User: What is the starting design, and how does it sit on its target, the deoxyuridine 5'-triphosphate nucleotidohydrolase of Flavobacterium johnsoniae?

Target: MKIQIINKSRHDLPNYETIASAGMDLRANIIEPITLKPLERTIVKTGLFIELPIGYEAQVRPRSGLAAKKGVTVLNSPGTVDADYRGEIGVILVNLSNEEFVIENGERIAQLIIAKHERAEWIEVEELSETSRGEGGFGSTGVK

Starting binder: GKTADELMIESADREVAYYEKLGEPKYQEAIKKFKELKKQGKATYKSAKEMFAVFAEVEEEEAR

Predicted complex (target, then binder):
Amino acid sequence: MKIQIINKSRHDLPNYETIASAGMDLRANIIEPITLKPLERTIVKTGLFIELPIGYEAQVRPRSGLAAKKGVTVLNSPGTVDADYRGEIGVILVNLSNEEFVIENGERIAQLIIAKHERAEWIEVEELSETSRGEGGFGSTGVK
Amino acid sequence: GKTADELMIESADREVAYYEKLGEPKYQEAIKKFKELKKQGKATYKSAKEMFAVFAEVEEEEAR
């Protein structure tokens, strides 16, 4: 699909690494390195601004390698970008390791996923139909 | 209040919902292991990192 983007960063536009990739890497767009101490969080700017079509969101999610190797993740994953948001895309990084992490300009710090969403229209009722799961939202549903 | 362990486990949980839908068998296997440890009350910071490591490996293999 086509999505309008303004790039105020010093970096190339995000891209999909492969045809099978579901997300695009986001790069830090910062003037100087940011040192993130254990349990510290910060908003890292990307210099990117997008206009999503109605019915779509963008999700800011962690890079698996960064989480695995450095213990650095996206605090509010999935960080939702709504279709009417025109502000800069920011990444809330948190350091969950016991070592300092230095964020360099241009470092790939998160991924961006474009996802279709539904819009609910309520039909208010007094009762709901029964299912094998019932009210067990955090457990397994029964099997046949 | 939350510890680094709790936050890392929660981070992994949020990514389970996303990666589970992608249908890749290696993601599914890592997710199943992580969920089982959570059920047993044995999930830790290390458990979450190990799941993320499998995700990173699969993503790197697909990029080649």

Advisor: All the structures here, and every gain, loss or neutral effect, are computational estimates rather than measurements. This 64-residue minibinder meets the target with its first and third helices.

On helix 1, L7 and M8 rest against target L96, and S11 hydrogen-bonds to target T73. Binder R14 hydrogen-bonds to target R61, L75 and S77, while E15 forms a salt bridge with R61. Binder Y18 lies against target R61 and I113, and Y19 hydrogen-bonds to target S64 and Q111. On helix 3, Y45 meets target L96, while K49, F52 and A56 cover the target helix running from S64 to K69.

User: If E15K+F52L is introduced into the binder, what happens to binding?

Advisor: Predicted binding falls sharply, and no reliable pose emerges. Lysine puts a positive charge where E15 pairs with target R61, and leucine removes the ring covering target S64, A67 and A68. Either could be responsible.

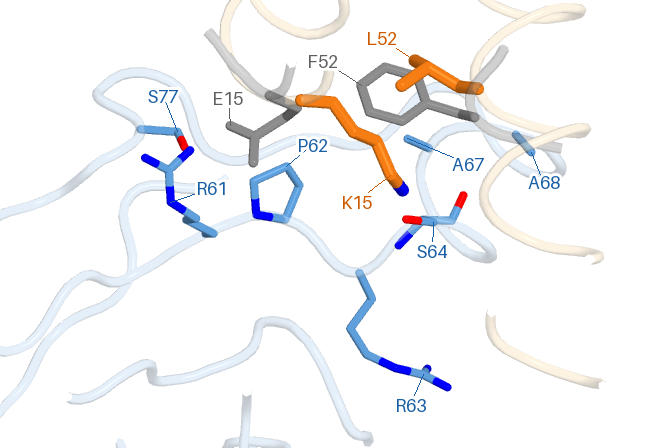
E15K+F52L near target R61, S64, A67 and A68, with old side chains in gray, new ones in orange and target residues in blue. Each close-up shows one of several predicted models, with close polar atoms joined by dashes; only those that persist from model to model count as bonds in the text.

User: Which direction does binding move with L22K?

Advisor: Steeply downward in the prediction, with the binder's placement uncertain. Binder L22 only grazes target A22, so its contacts hardly explain so large a loss.

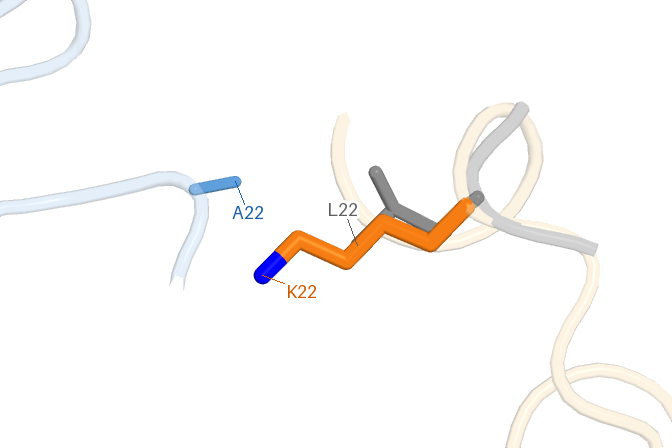
L22K beside target A22.

User: Is Y18W+E62K deleterious to binding?

Advisor: No, it is predicted to be advantageous, and this variant becomes the working design. Binder W18 keeps tyrosine's contacts with target R61 and I113 and extends to target A22, against which binder L22 now also settles. Binder position 62, on helix 3, only brushes target T18 with either residue. The broader ring may help, but the pair doesn't separate the two effects.

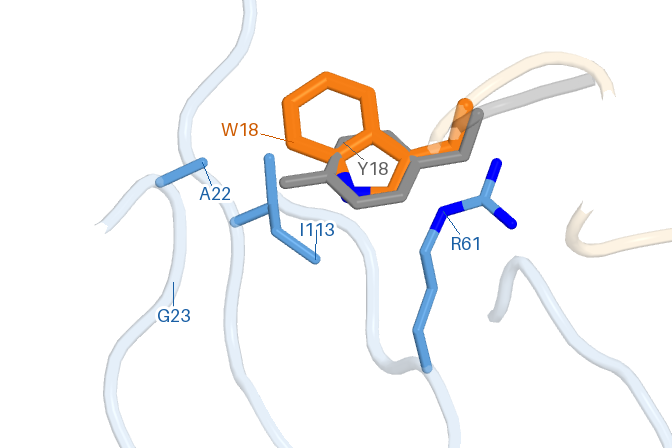
Y18W among target A22, G23, R61 and I113.

User: What happens to binding with W18L?

Advisor: Computed binding drops heavily, leaving no dependable pose. Leucine is hydrophobic too, but short and branched, and probably cannot supply the flat face that tryptophan lays against target R61 and I113.

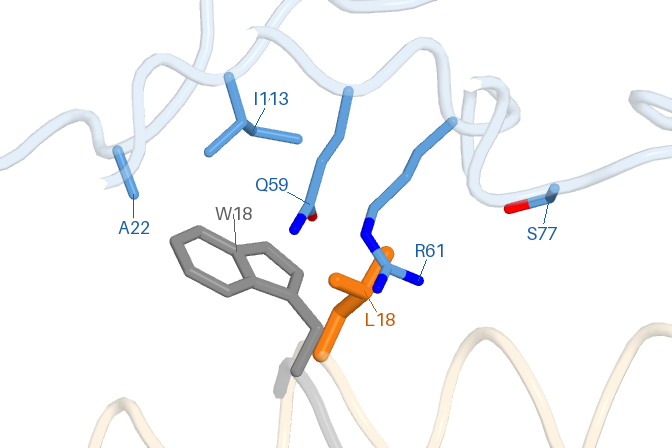
W18L with target A22, R61 and I113.

User: Which way does binding move with L7N+F55R?

Advisor: Far downward, as modelled, and the pose becomes unreliable. Asparagine replaces the hydrophobic contact between binder L7 and target L96 with a polar group. Binder F55, on helix 3, hardly reaches target S64, but arginine there could disturb the binder's own packing. The blame cannot be divided.

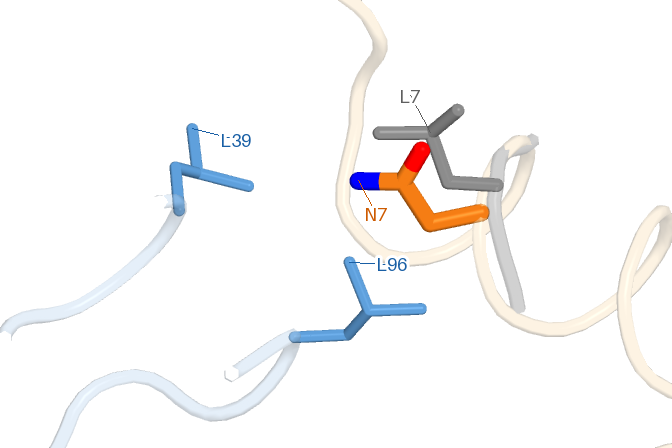
L7N near target L39 and L96.

User: Is Y45D deleterious?

Advisor: Yes, it is predicted to be strongly deleterious, with no convincing placement. Binder Y45 leans on target L96. Aspartate is short and charged, and likely a poor cover for that nonpolar side chain.

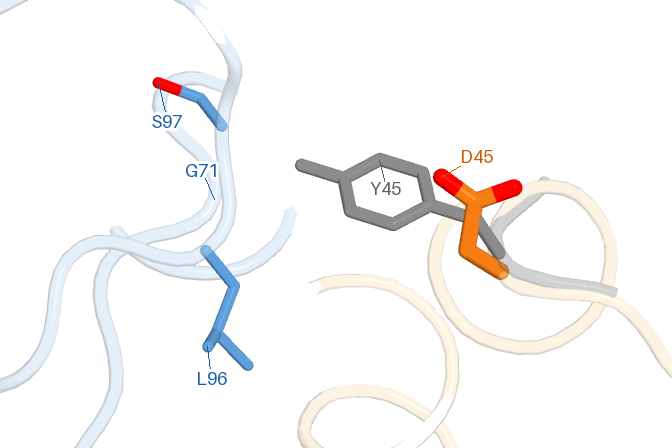
Y45D near target G71, L96 and S97.

User: Suppose A63G goes in. What happens to binding?

Advisor: Predicted binding increases, and the working design takes on G63. In the binder's terminal loop, this position has only glancing contacts, with target E17 and T18 before and E17 and R108 after. The gains are nearby: binder E59 hydrogen-bonds to target S64, binder E60 forms a salt bridge with target K69, and binder R64 rests on target E17. Glycine's backbone freedom may let the end of the chain settle.

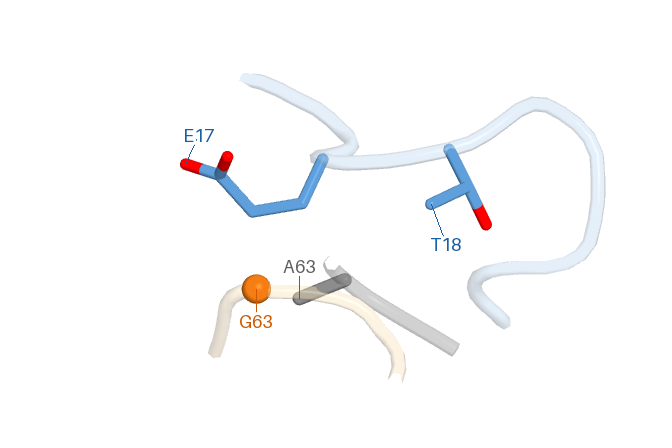
A63G near target E17 and T18.

User: Which direction does binding move with M8R?

Advisor: Sharply downward in the model, which finds no trustworthy pose. Binder M8 sits against target A67 and L96, and arginine probably forces a charge into that nonpolar spot.

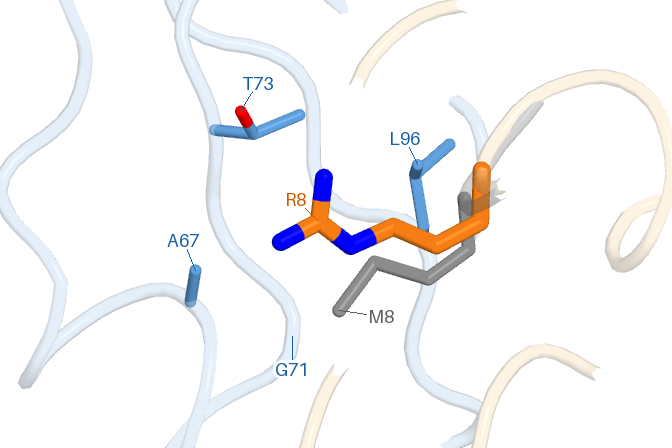
M8R among target A67, G71, T73 and L96.

User: Does W18M+R64E harm binding?

Advisor: Yes, it is predicted to be deleterious. Binder M18 still touches target R61 and I113 but loses A22. Binder R64 rests on target E17, forms a salt bridge with D25 and hydrogen-bonds to Q111, whereas glutamate keeps no steady contact, plausibly repelled by the acidic residues. Both substitutions remove contacts, so neither can be singled out.

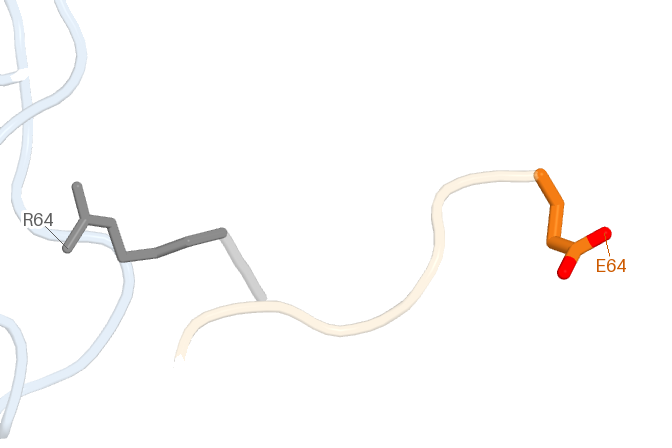
R64E in close-up, with no target residue drawn.

User: What happens to binding if L7E is introduced?

Advisor: Predicted binding decreases greatly, and the pose is in doubt. Binder L7 changes alone here, trading its hydrophobic contact with target L96 for a carboxylate. Together with the asparagine variant, this suggests the position needs a nonpolar side chain.

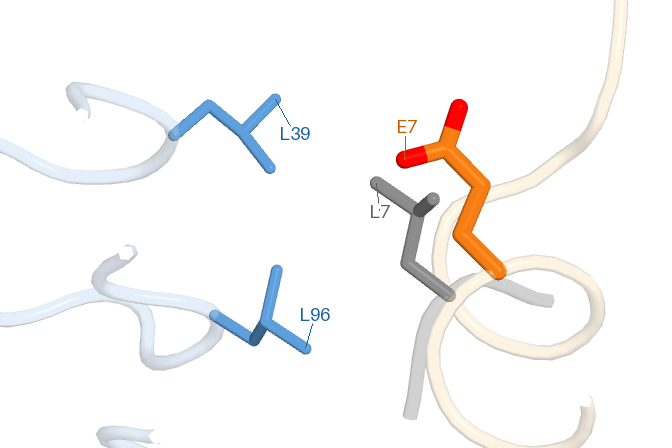
L7E near target L39 and L96.

User: Which way does E15R move binding?

Advisor: Far downward, by the prediction, with no settled pose. Binder E15 nestles against target R61 and P62, pairing with the arginine's charge and hydrogen-bonding to S77. A second arginine would likely turn that attraction into repulsion.

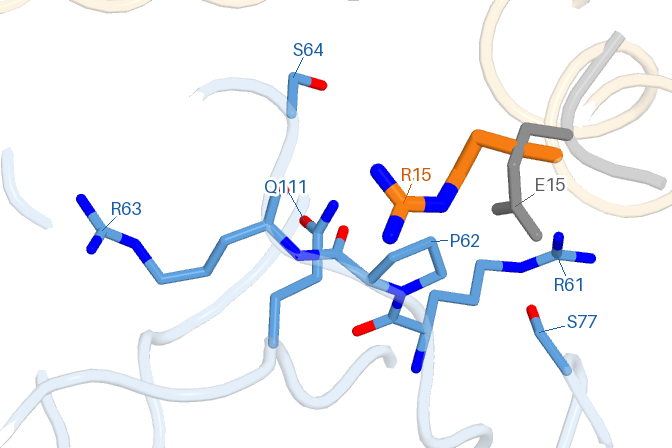
E15R near target R61, P62 and S77.

User: Is E15W deleterious?

Advisor: Yes, severely so in the model, and no credible pose appears. Tryptophan cannot form the salt bridge with target R61 and may crowd P62 and S77. Since it is neutral, repulsion alone cannot explain the losses at this position.

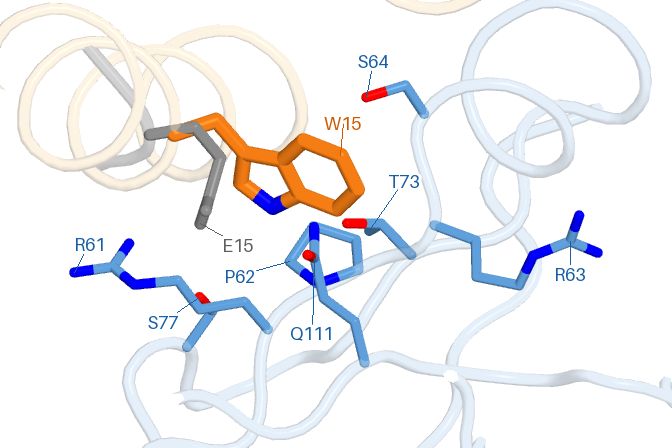
E15W among target R61, P62, T73 and S77.

User: And if Y45M is introduced, what happens?

Advisor: Computed binding increases, and M45 joins the working design. Methionine keeps tyrosine's contact with target L96. Binder A4 now reaches L96 too, and binder M8 shifts from target A67 to G71. A flexible nonpolar chain may let this cluster fit more snugly. Given the aspartate result, position 45 seems to need hydrophobic character, though not a ring.

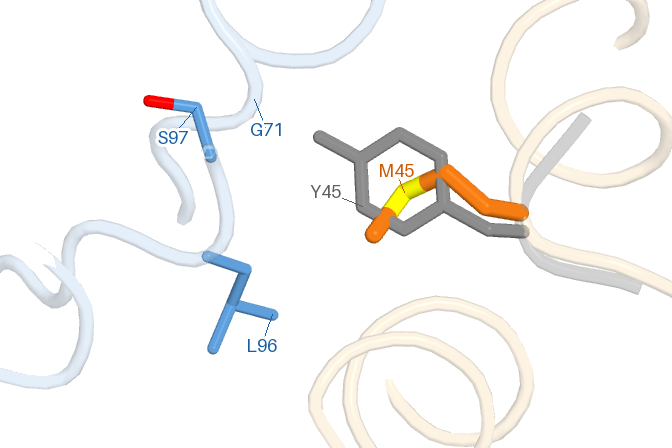
Y45M near target G71, L96 and S97.

User: Which direction does binding move with A4K?

Advisor: Downward, as predicted. On helix 1, lysine keeps alanine's contact with target L96, adds target L39 and hydrogen-bonds to target N98. The contacts alone don't explain the loss, though holding a charge beside leucines may cost more than they return.

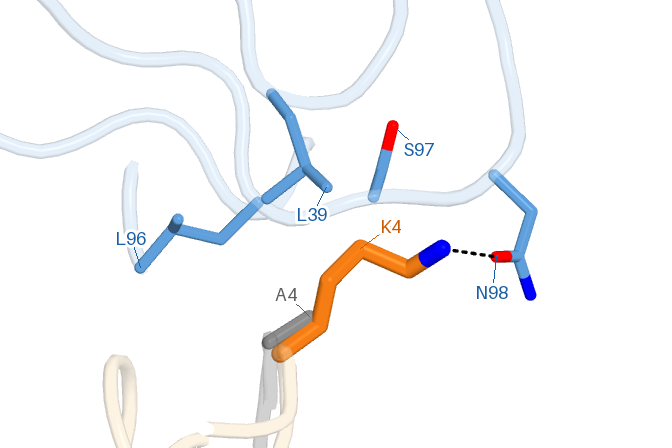
A4K near target L39, L96 and N98.

User: Is E15D deleterious?

Advisor: Yes, the predicted loss is large, and the placement becomes unreliable. Aspartate keeps the charge but is one methylene shorter, so it may be unable to engage target R61 and S77 together. Reach appears to matter as well as charge.

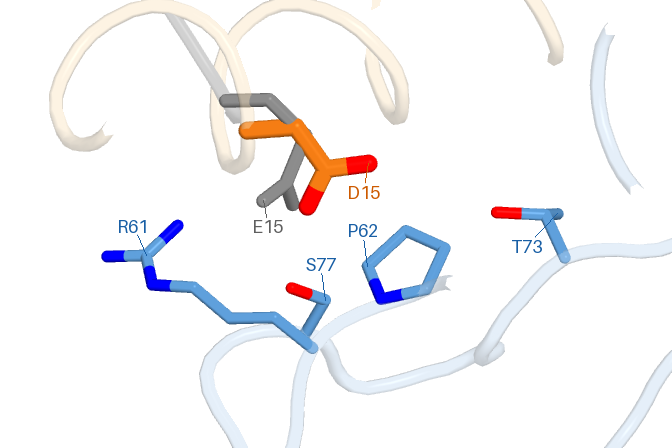
E15D near target R61, P62 and S77.

User: What happens to binding with E59R+R64D?

Advisor: Modelled binding decreases greatly. Binder R59 trades glutamate's hydrogen bond to target S64 for a salt bridge with target D25. Binder D64 gives up arginine's links to target D25 and Q111 and only skims E17. Binder W18 gains contact with target Q111, but binder E60 loses its salt bridge with target K69. The new pairing seems not to repay these losses, though neither substitution is isolated.

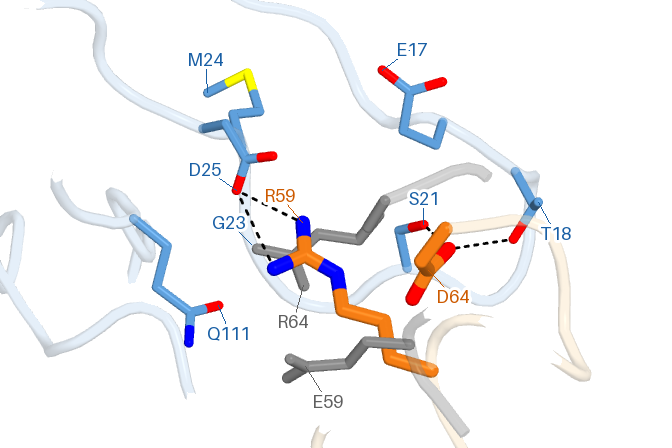
E59R+R64D near target E17, D25 and Q111.

User: Which way does binding move with F52Y?

Advisor: Nowhere; the prediction stays about flat, and the working design keeps F52. Either ring covers target P62, S64, A67 and A68, so the hydroxyl appears tolerated without clear benefit. Farther away, binder A4 slips off target L96.

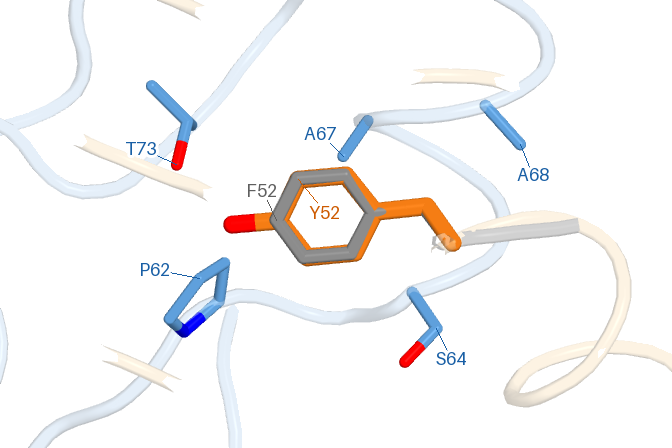
F52Y against target P62, S64, A67 and A68.

User: Is L22K deleterious in the present working design?

Advisor: Yes, predicted binding falls, though less than it does in the starting design. Binder L22 now sits against target A22, which lysine only grazes. The two results suggest that a nonpolar side chain suits this edge, and the improved interface may cushion its loss.

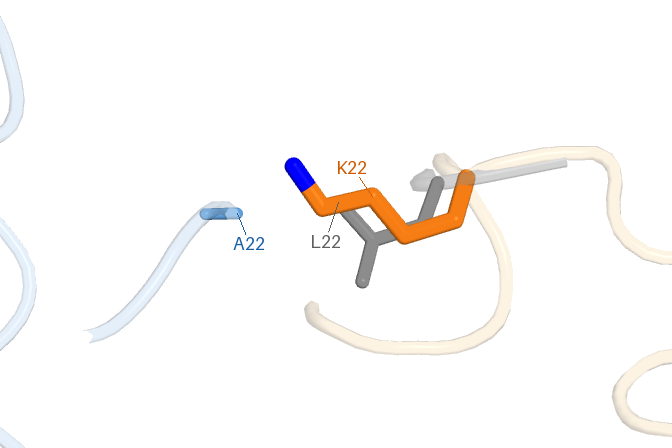
L22K next to target A22.

User: What happens to binding if W18Y restores the tyrosine?

Advisor: Predicted binding stays about the same, and W18 is retained. Tyrosine loses target A22 but holds R61 and I113. Either aromatic ring seems to serve here, which cautions against crediting tryptophan alone for the gain from Y18W+E62K.

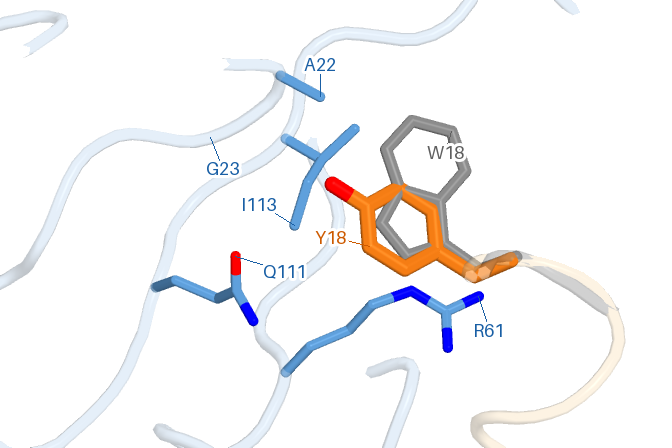
W18Y among target A22, R61, Q111 and I113.

User: Which design comes out best overall?

Advisor: The one carrying Y18W+Y45M+E62K+A63G. It is predicted to bind far better than the start, with a confidently modelled interface.

Final binder: GKTADELMIESADREVAWYEKLGEPKYQEAIKKFKELKKQGKATMKSAKEMFAVFAEVEEEKGR

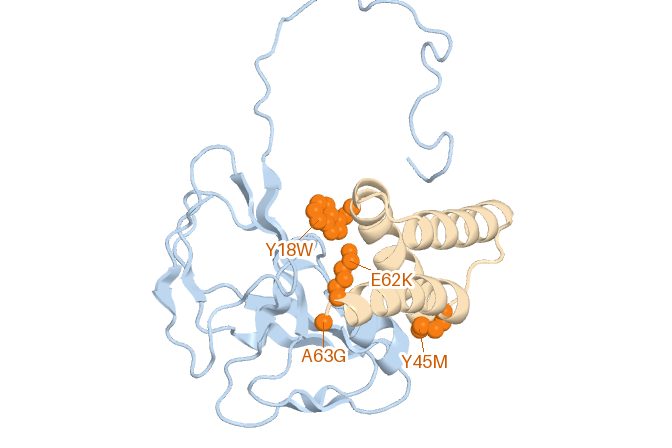
The final complex, with the target in pale blue, the binder in pale orange and side chains that differ from the start as orange spheres.

User: What does this target want from a binder?

Advisor: Around target R61, the predictions favor glutamate at binder position 15, where both charge and length seem to count, and an aromatic ring at 18, with leucine at 22 beside target A22. Around target L96, they favor a nonpolar cluster of binder A4, L7, M8 and M45. Over the target's S64 to A68 stretch, phenylalanine and tyrosine do about equally well at binder position 52.

At the binder's end, they favor glycine at 63, with E59, E60 and R64 making polar contacts, although those three are not tested singly. Binder S11, R14 and Y19 supply hydrogen bonds in both the starting and final models but are never varied.

The predictions argue against charges in the L96 cluster, any of the tested replacements for E15, leucine at 18 and lysine at 22. More tentatively, they disfavor an acid at binder position 64, near target E17 and D25.